# A nanobody against ribosomal protein uL29

The target is uL29, a small protein of the bacterial large ribosomal subunit. Its site is mostly helical and rich in charged side chains, with exposed methionines and a phenylalanine among them.

Target sequence: MELKELRNMNPGELTEREAFLKKELFDLRQQGRLGQVEKPSRFKAIKKEIAQILTIVNERKKDHGQKS

Starting nanobody: QVQLVESGGGLVQAEGSLRLSCLVSGDTSRMHMMGWYRQAPGKQREFVARITRSGRTGYADSVRGRFTISKDNSKKTLYLQMGSLQPEDTAVYYCRLEGVESYWGQGTQVTVSS

Folding the sequences together gives this model.
Amino acid sequence: MELKELRNMNPGELTEREAFLKKELFDLRQQGRLGQVEKPSRFKAIKKEIAQILTIVNERKKDHGQKS
Amino acid sequence: QVQLVESGGGLVQAEGSLRLSCLVSGDTSRMHMMGWYRQAPGKQREFVARITRSGRTGYADSVRGRFTISKDNSKKTLYLQMGSLQPEDTAVYYCRLEGVESYWGQGTQVTVSS
Repeated sequence: MELKELRNMNPGELTEREAFLKKELFDLRQQGRLGQVEKPSRFKAIKKEIAQILTIVNERKKDHGQKS
Repeated sequence: QVQLVESGGGLVQAEGSLRLSCLVSGDTSRMHMMGWYRQAPGKQREFVARITRSGRTGYADSVRGRFTISKDNSKKTLYLQMGSLQPEDTAVYYCRLEGVESYWGQGTQVTVSS
């Protein structure tokens, strides 16, 4: 997903996207341990998107995005 | 293989309503989000609505309050209920299924006449 799309997501959507991507990353790591040498660009893309999500979440915490 | 088939488009009067459907077939075990996008002639494709696997929703500001996205997991079908339609809602509407990569349908035409 592109950065602009991630920035339009609400906190619940971001949380689910992050959890999904972490599971995909875990699954790809397990495939590598079983001797499957595929998709290095996929690792990089997933890690980048996770980092982007974490950045957005942290920015929103600094902006006091919590409901009171 | 994943396939997406949109239906329910057509011609409708302004202030009218329409319900779009997207039938999903194939293996969706590595997918977690579905959505609707639209493209009017001469414009870029734009986001309309999104729903996560758990049912959390997001909408473009231009359709918030007028459109409702929903899904039926037992029928593998995504819906877009469109109300209070205006001529500017005229576009080809695309269903999207999102995992690490995206899958797109062929689109269904919605035309709103004044």

Numbering runs sequentially along each chain rather than by an antibody scheme. All structures and effects here are computed, not measured. Each mutant is built on, and compared with, the best design so far, called the baseline.

At the start, the binder's Arg30, Arg50, Arg56 and Arg96 pair with the target's Glu24, Glu13, Glu16 and Glu5, respectively. Binder Glu98 and Glu101 pair with target Arg17 and Arg42, while binder Val100 rests against target Phe20, Glu24 and Ile46.

## 1. Thr57Asn + Gly99Gln

By prediction, Thr57Asn + Gly99Gln is a loss for binding. In CDR2, Asn57 lacks the backbone hydrogen bond that threonine makes to target Asn10. In CDR3, Gln99 keeps glycine's backbone bond to target Arg17 but adds no contact. Either edit could be responsible.

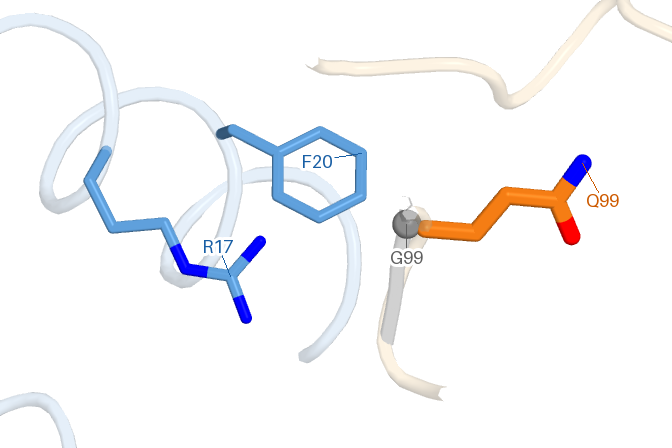
Gly99Gln is shown near target Arg17 and Phe20, with the old side chain gray, the new one orange and target residues blue. Here and below, any dashes link polar atoms that lie close in one sampled model; a bond that most other predictions lack is treated as absent in the text.

## 2. Arg50Asn + Ser54Gly + Gly99Met + Val100Leu

Arg50Asn + Ser54Gly + Gly99Met + Val100Leu raises a flag for a large predicted affinity loss. No reliable binding pose emerges. The edits remove the salt bridge to target Glu13 and the serine hydroxyl facing target Glu16, and enlarge CDR3 beside target Arg17 and Phe20. Their effects cannot be separated.

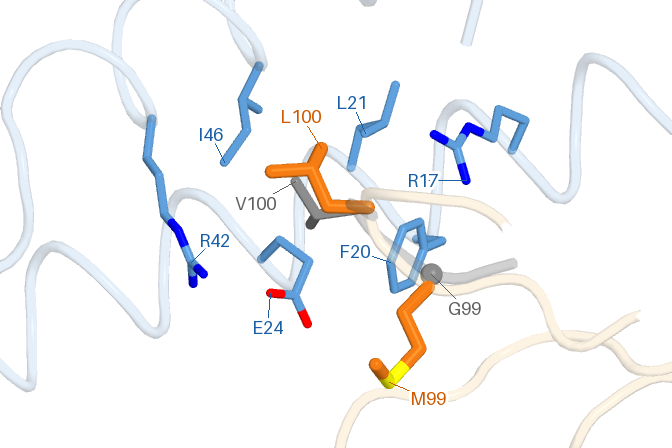
Val100Leu and Gly99Met are shown with target Arg17, Phe20, Glu24 and Ile46.

## 3. Arg30Thr + Arg53His + Ser54Asp + Arg96Pro

The computed outcome of Arg30Thr + Arg53His + Ser54Asp + Arg96Pro is a severe loss of binding. The complex is too uncertain to read. The arginines pairing with target Glu24 and Glu5 are gone, and an acid replaces the serine beside target Glu16. Lost charge complementarity is plausible, though proline may also distort CDR3.

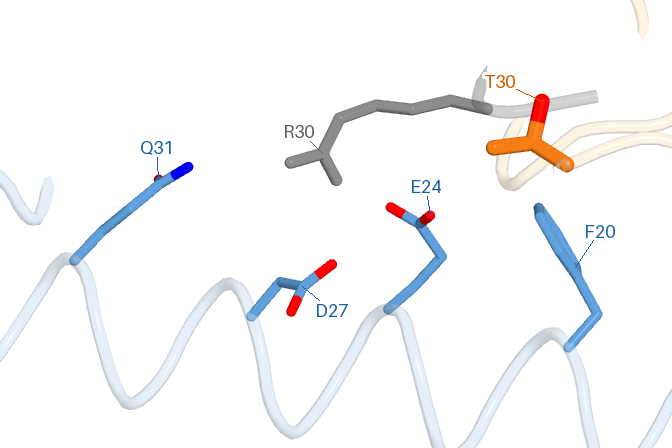
Arg30Thr is shown with target Phe20, Glu24, Asp27 and Gln31.

## 4. Arg50His

Set against the baseline, Arg50His is predicted to bind more weakly. Arginine in this CDR2 position lies against target Met9 and forms a salt bridge with target Glu13. The shorter, mostly neutral histidine touches and hydrogen-bonds to Glu13 but loses Met9. Binder Thr52, Thr57 and Val100 also shed contacts, suggesting that Arg50 helps seat the whole interface.

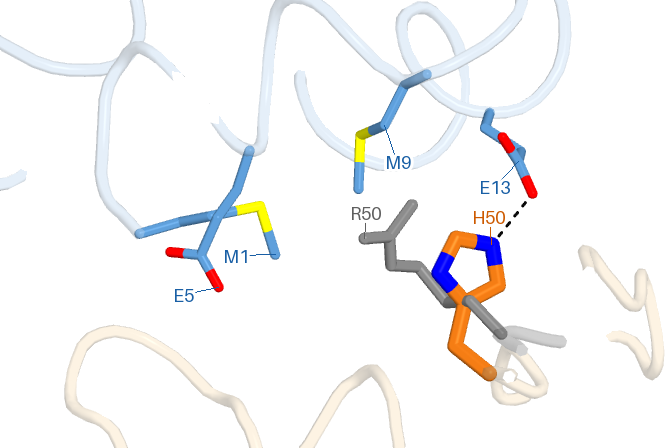
Arg50His is shown with target Met1, Glu5, Met9 and Glu13.

## 5. Thr57Tyr + Glu101Trp

With Thr57Tyr + Glu101Trp, modelled binding is likely about equal to the baseline's. Tyr57 loses the backbone bond to target Asn10, and Trp101 trades a salt bridge with target Arg42 for packing against it. Binder Phe47 gains contact with target Asn8, while binder Thr52 leaves target Glu13. These changes may cancel, or each may matter little.

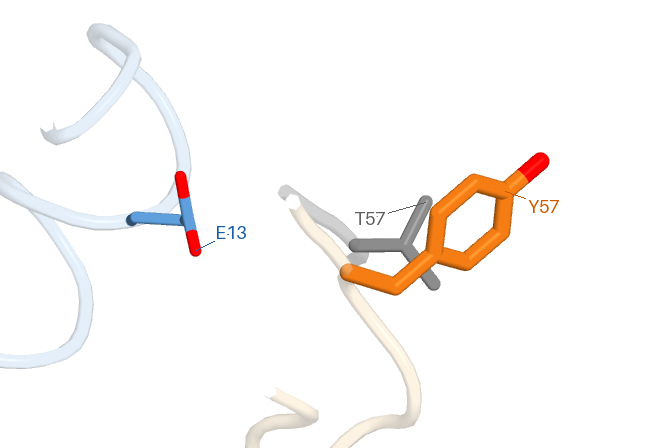
Thr57Tyr is shown beside target Glu13.

## 6. Thr57Ile

By prediction, Thr57Ile is a non-event for binding. Isoleucine only grazes target Asn10 and Glu13, and both the backbone bond to Asn10 and binder Thr52's packing on Glu13 disappear. These contacts seem dispensable, which casts some suspicion on Gly99Gln in the first mutant.

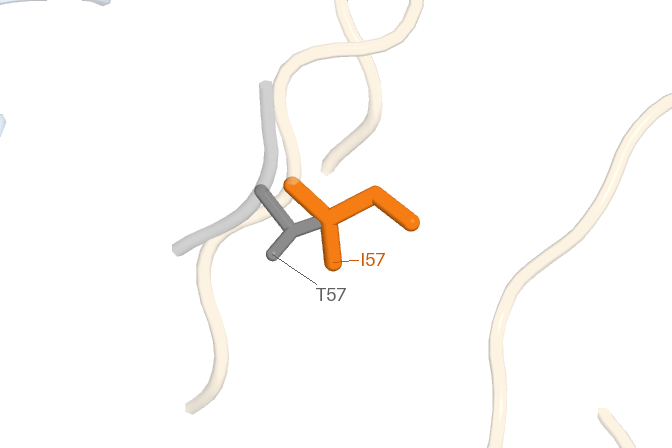
Thr57Ile is shown with no target residue close enough to draw.

## 7. Glu101Ile

Glu101Ile flags as leaving predicted affinity about unchanged. The CDR3 salt bridge to target Arg42 vanishes, and isoleucine finds no lasting partner. An exposed ion pair often gains little over the hydration of its separate charges, which may explain this tolerance.

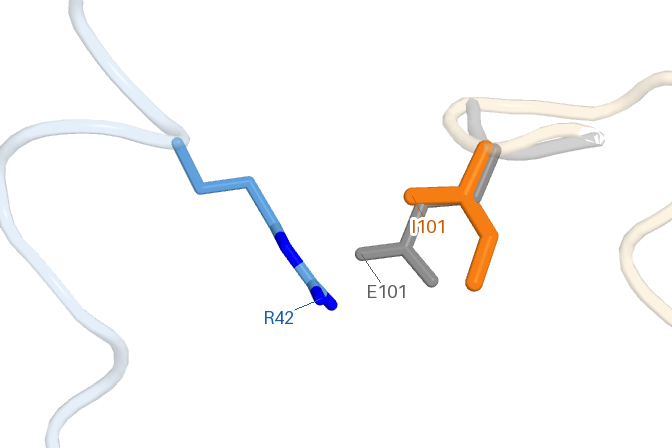
Glu101Ile is shown beside target Arg42.

## 8. Met33Tyr + Arg50Asn + Thr57Asn + Gly99Asp

The computed outcome of Met33Tyr + Arg50Asn + Thr57Asn + Gly99Asp is a large loss of binding. No dependable pose is found. In the baseline, CDR1's flexible Met33 lies against target Met1 and Met9, where a rigid ring may fit poorly. Losing Arg50 is another suspect, and the other edits cannot be cleared.

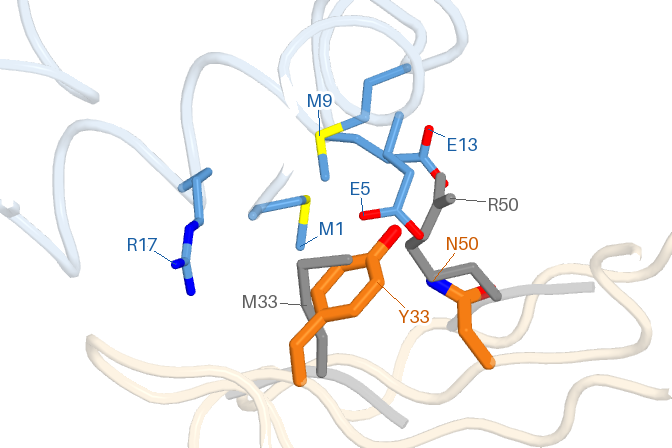
Met33Tyr and Arg50Asn are shown with target Met1, Met9, Glu13 and Arg17.

## 9. His32Gln + Gly58Ser

Set against the baseline, His32Gln + Gly58Ser is predicted to bind more tightly. In CDR1, histidine touches target Glu16, Arg17 and Phe20. Glutamine keeps the last two and adds a hydrogen bond to Arg17, a natural partner for its amide oxygen. Ser58 in CDR2 sits at the fringe of target Asn10 and Glu13.

Binder Met33 also gains contact with target Arg17, while binder Thr57 loses its bond to Asn10. The glutamine's new bond is an appealing explanation, but neither edit is tested alone. Both enter the baseline.

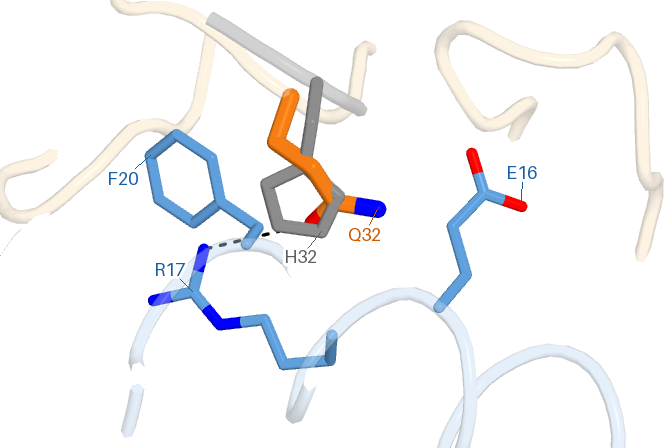
His32Gln is shown with target Glu16, Arg17 and Phe20.

## 10. Arg50Lys

With Arg50Lys, modelled binding is likely worse than the baseline's. Lysine preserves the salt bridge to target Glu13, but not arginine's packing on target Met9 and Glu13 or its hydrogen bond to the target's Asn8 backbone. Binder Met33 and Thr52 lose packing too. Charge alone appears insufficient: the broad guanidinium group probably supplies shape and extra hydrogen-bond donors.

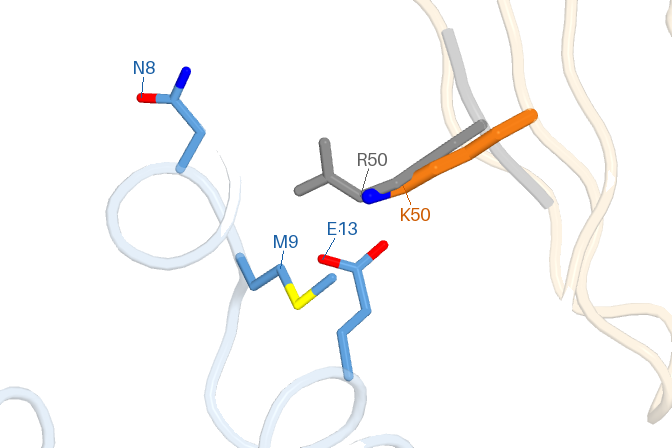
Arg50Lys is shown with target Asn8, Met9 and Glu13.

## 11. Arg30Ser + Glu98Ile

By prediction, Arg30Ser + Glu98Ile makes little difference to binding. Ser30 in CDR1 gives up the salt bridge to target Glu24. Ile98 in CDR3 gives up the one to target Arg17 but still packs against target Met1. Neither ion pair looks essential, although opposing effects could be hidden. The baseline stands.

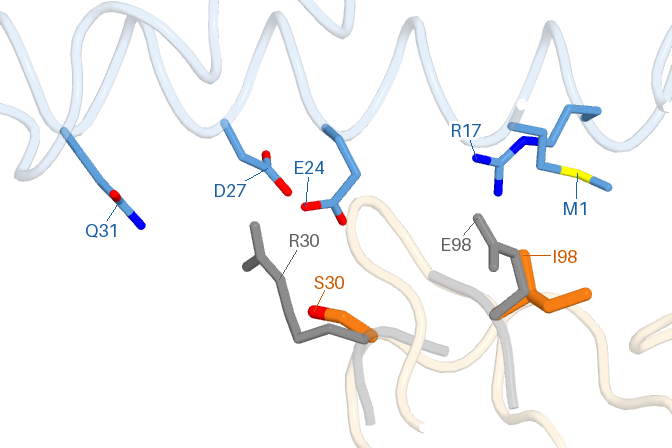
Arg30Ser and Glu98Ile are shown with target Met1, Arg17 and Glu24.

## 12. Arg96Gly + Gly99Lys

Arg96Gly + Gly99Lys raises a flag for a predicted affinity loss. Target Glu5 loses both its salt bridge with binder Arg96 and its hydrogen bond from framework Tyr37. Lys99 keeps the backbone bond to target Arg17 but brings a positive charge near it, and binder Glu98 no longer pairs with that arginine. Either disturbance could contribute.

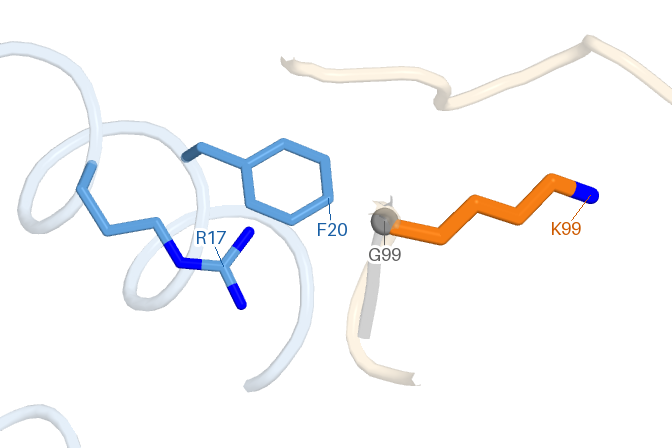
Gly99Lys is shown with target Arg17 and Phe20.

## 13. Arg50Leu + Glu98Gly

The computed outcome of Arg50Leu + Glu98Gly is a steep loss of binding. The mutant has no trustworthy pose. Leucine cannot reproduce arginine's polar bonds to target Asn8 and Glu13, and glycine leaves no side chain to cover target Met1. The result fits the sensitivity of position 50 without isolating it.

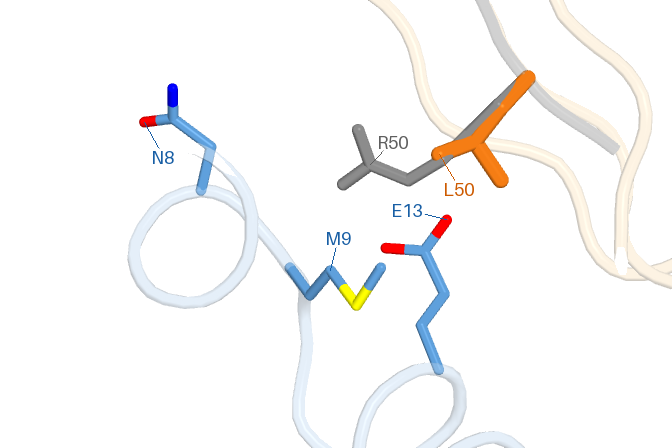
Arg50Leu, laid onto the baseline's pose, is shown with target Asn8, Met9 and Glu13.

## 14. Arg96Tyr

Set against the baseline, Arg96Tyr is predicted to bind more weakly. Tyrosine makes no stable target contact in place of the salt bridge to target Glu5, and binder Met33 slips off target Arg17. This lone edit suggests that the Glu5 pairing matters and that aromatic bulk cannot replace it.

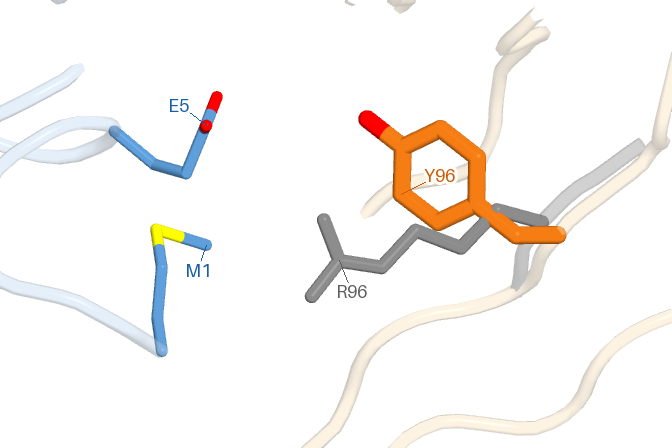
Arg96Tyr is shown with target Met1 and Glu5.

## 15. Arg56Ile

With Arg56Ile, modelled binding is likely better than the baseline's. This CDR2 position loses its salt bridge to target Glu16 but stays against target Gly12. Glycine leaves a helix surface exposed, and a compact hydrophobic side chain may cover it at less cost in desolvation and flexibility. The contacts alone do not explain the gain, especially as binder Arg30 now approaches the like-charged target Arg42. Ile56 joins the baseline.

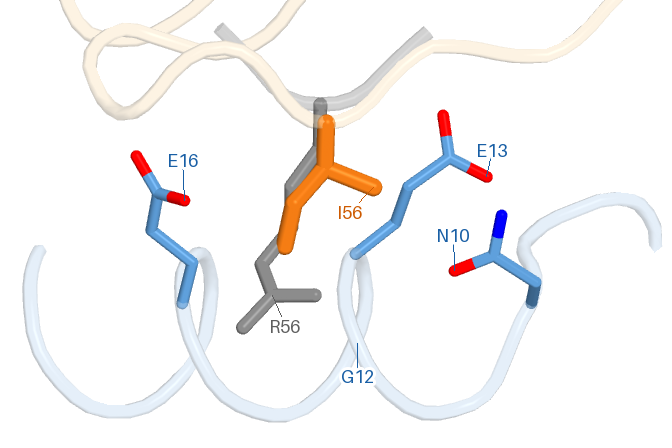
Arg56Ile is shown with target Asn10, Gly12, Glu13 and Glu16.

## 16. Met34Ala + Ser54Gly + Ser58Asn + Glu98Ile

By prediction, Met34Ala + Ser54Gly + Ser58Asn + Glu98Ile is a gain for binding. Asn58 keeps the hydrogen bond that serine makes to target Glu13 in the baseline, packs against that residue and also bonds to the target's Asn8 backbone. Gly54 retains only the backbone bond to target Glu16. Ile98 covers target Met1 without pairing with target Arg17, and position 34 stays off the interface.

Elsewhere, binder Met33 gains packing on target Glu13, binder Ile56 reaches target Glu16, and binder Thr57 recovers its bond to target Asn10. Asparagine's longer reach may help, but no edit can be credited alone. All four are carried forward.

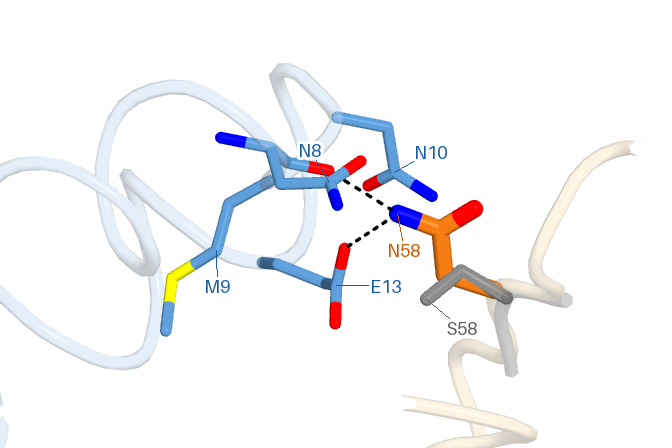
Ser58Asn is shown with target Asn8, Met9, Asn10 and Glu13.

## 17. Ile56Arg + Ile98Tyr

Ile56Arg + Ile98Tyr raises a flag for a large predicted affinity loss. Arg56 restores the salt bridge to target Glu16 and Tyr98 still touches target Met1, yet binder Gln32 loses its bond to target Arg17 and binder Met33 leaves target Glu13. The reversal agrees with the earlier preference for Ile56, and tyrosine's bulk may add to the damage.

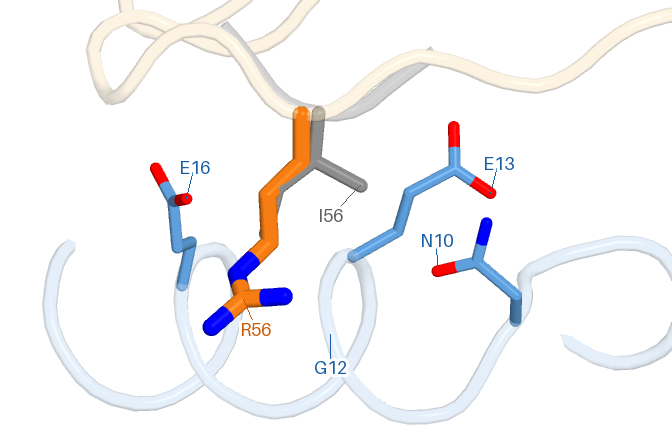
Ile56Arg is shown with target Asn10, Gly12, Glu13 and Glu16.

## 18. Arg50Ile + Gly99Ser + Val100Tyr + Glu101Leu

The computed outcome of Arg50Ile + Gly99Ser + Val100Tyr + Glu101Leu is a major loss of binding. Ile50 only brushes target Glu13, and binder Met33 and Thr52 lose their packing there. Tyr100 keeps target Ile46 but exchanges target Phe20 and Glu24 for Arg42. Ser99 preserves the backbone bond to target Arg17, while Leu101 has no firm contact. Both CDR2 and CDR3 are disturbed, so the cause may be shared.

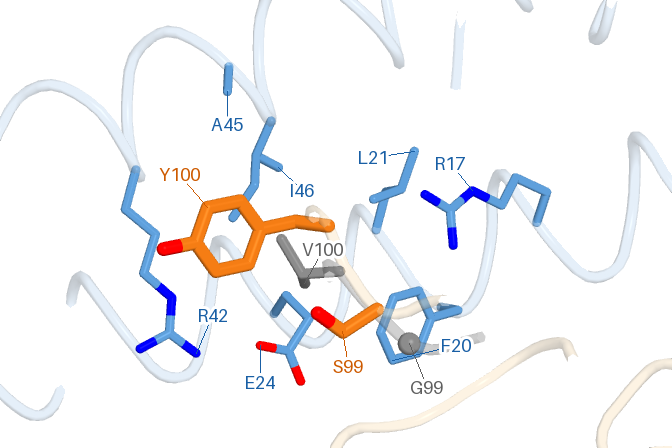
Val100Tyr and Gly99Ser are shown with target Arg17, Phe20, Arg42 and Ile46.

## The resulting design

The best design is mutant 16, which differs from the start by His32Gln + Met34Ala + Ser54Gly + Arg56Ile + Gly58Asn + Glu98Ile. It is predicted to bind far better than the starting nanobody, with a confidently modelled interface.

Final sequence: QVQLVESGGGLVQAEGSLRLSCLVSGDTSRMQMAGWYRQAPGKQREFVARITRGGITNYADSVRGRFTISKDNSKKTLYLQMGSLQPEDTAVYYCRLIGVESYWGQGTQVTVSS

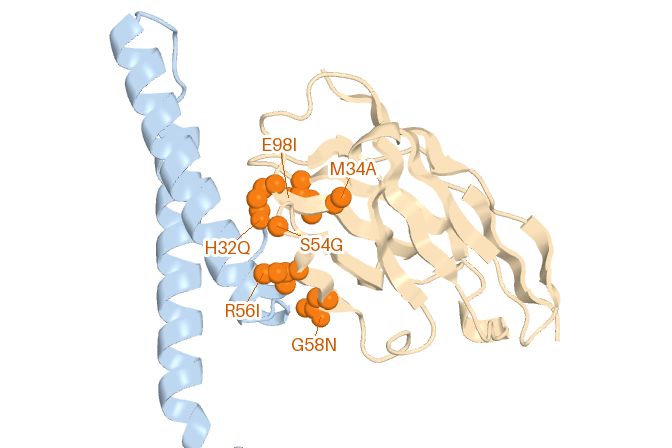
The final complex is shown with the target pale blue, the binder pale orange and the side chains that differ from the start as orange spheres.

## What this target wants from a binder

The predictions favor arginine at binder positions 50 and 96, facing target Glu13 and Glu5. Even lysine falls short at 50. Other salt bridges appear optional: those from binder positions 30, 98 and 101 can go, and at 56 isoleucine over target Gly12 is preferred to arginine.

On evidence from combined edits, the predictions also favor amides at binder positions 32 and 58, hydrogen-bonding to target Arg17 and to target Asn8 and Glu13, respectively. Moderate hydrophobic side chains appear suitable at binder Met33, Ile98 and Val100, covering the target's Met9, Met1 and Phe20–Ile46 patch. Binder positions 57 and 101 tolerate variety.

The clearest things to avoid are replacing Arg50 or Arg96 and assuming that every salt bridge helps. Tyrosine at 33, 98 or 100, and any side chain at Gly99, also warrant caution: they occur only in mutants predicted to bind worse, though always alongside other edits.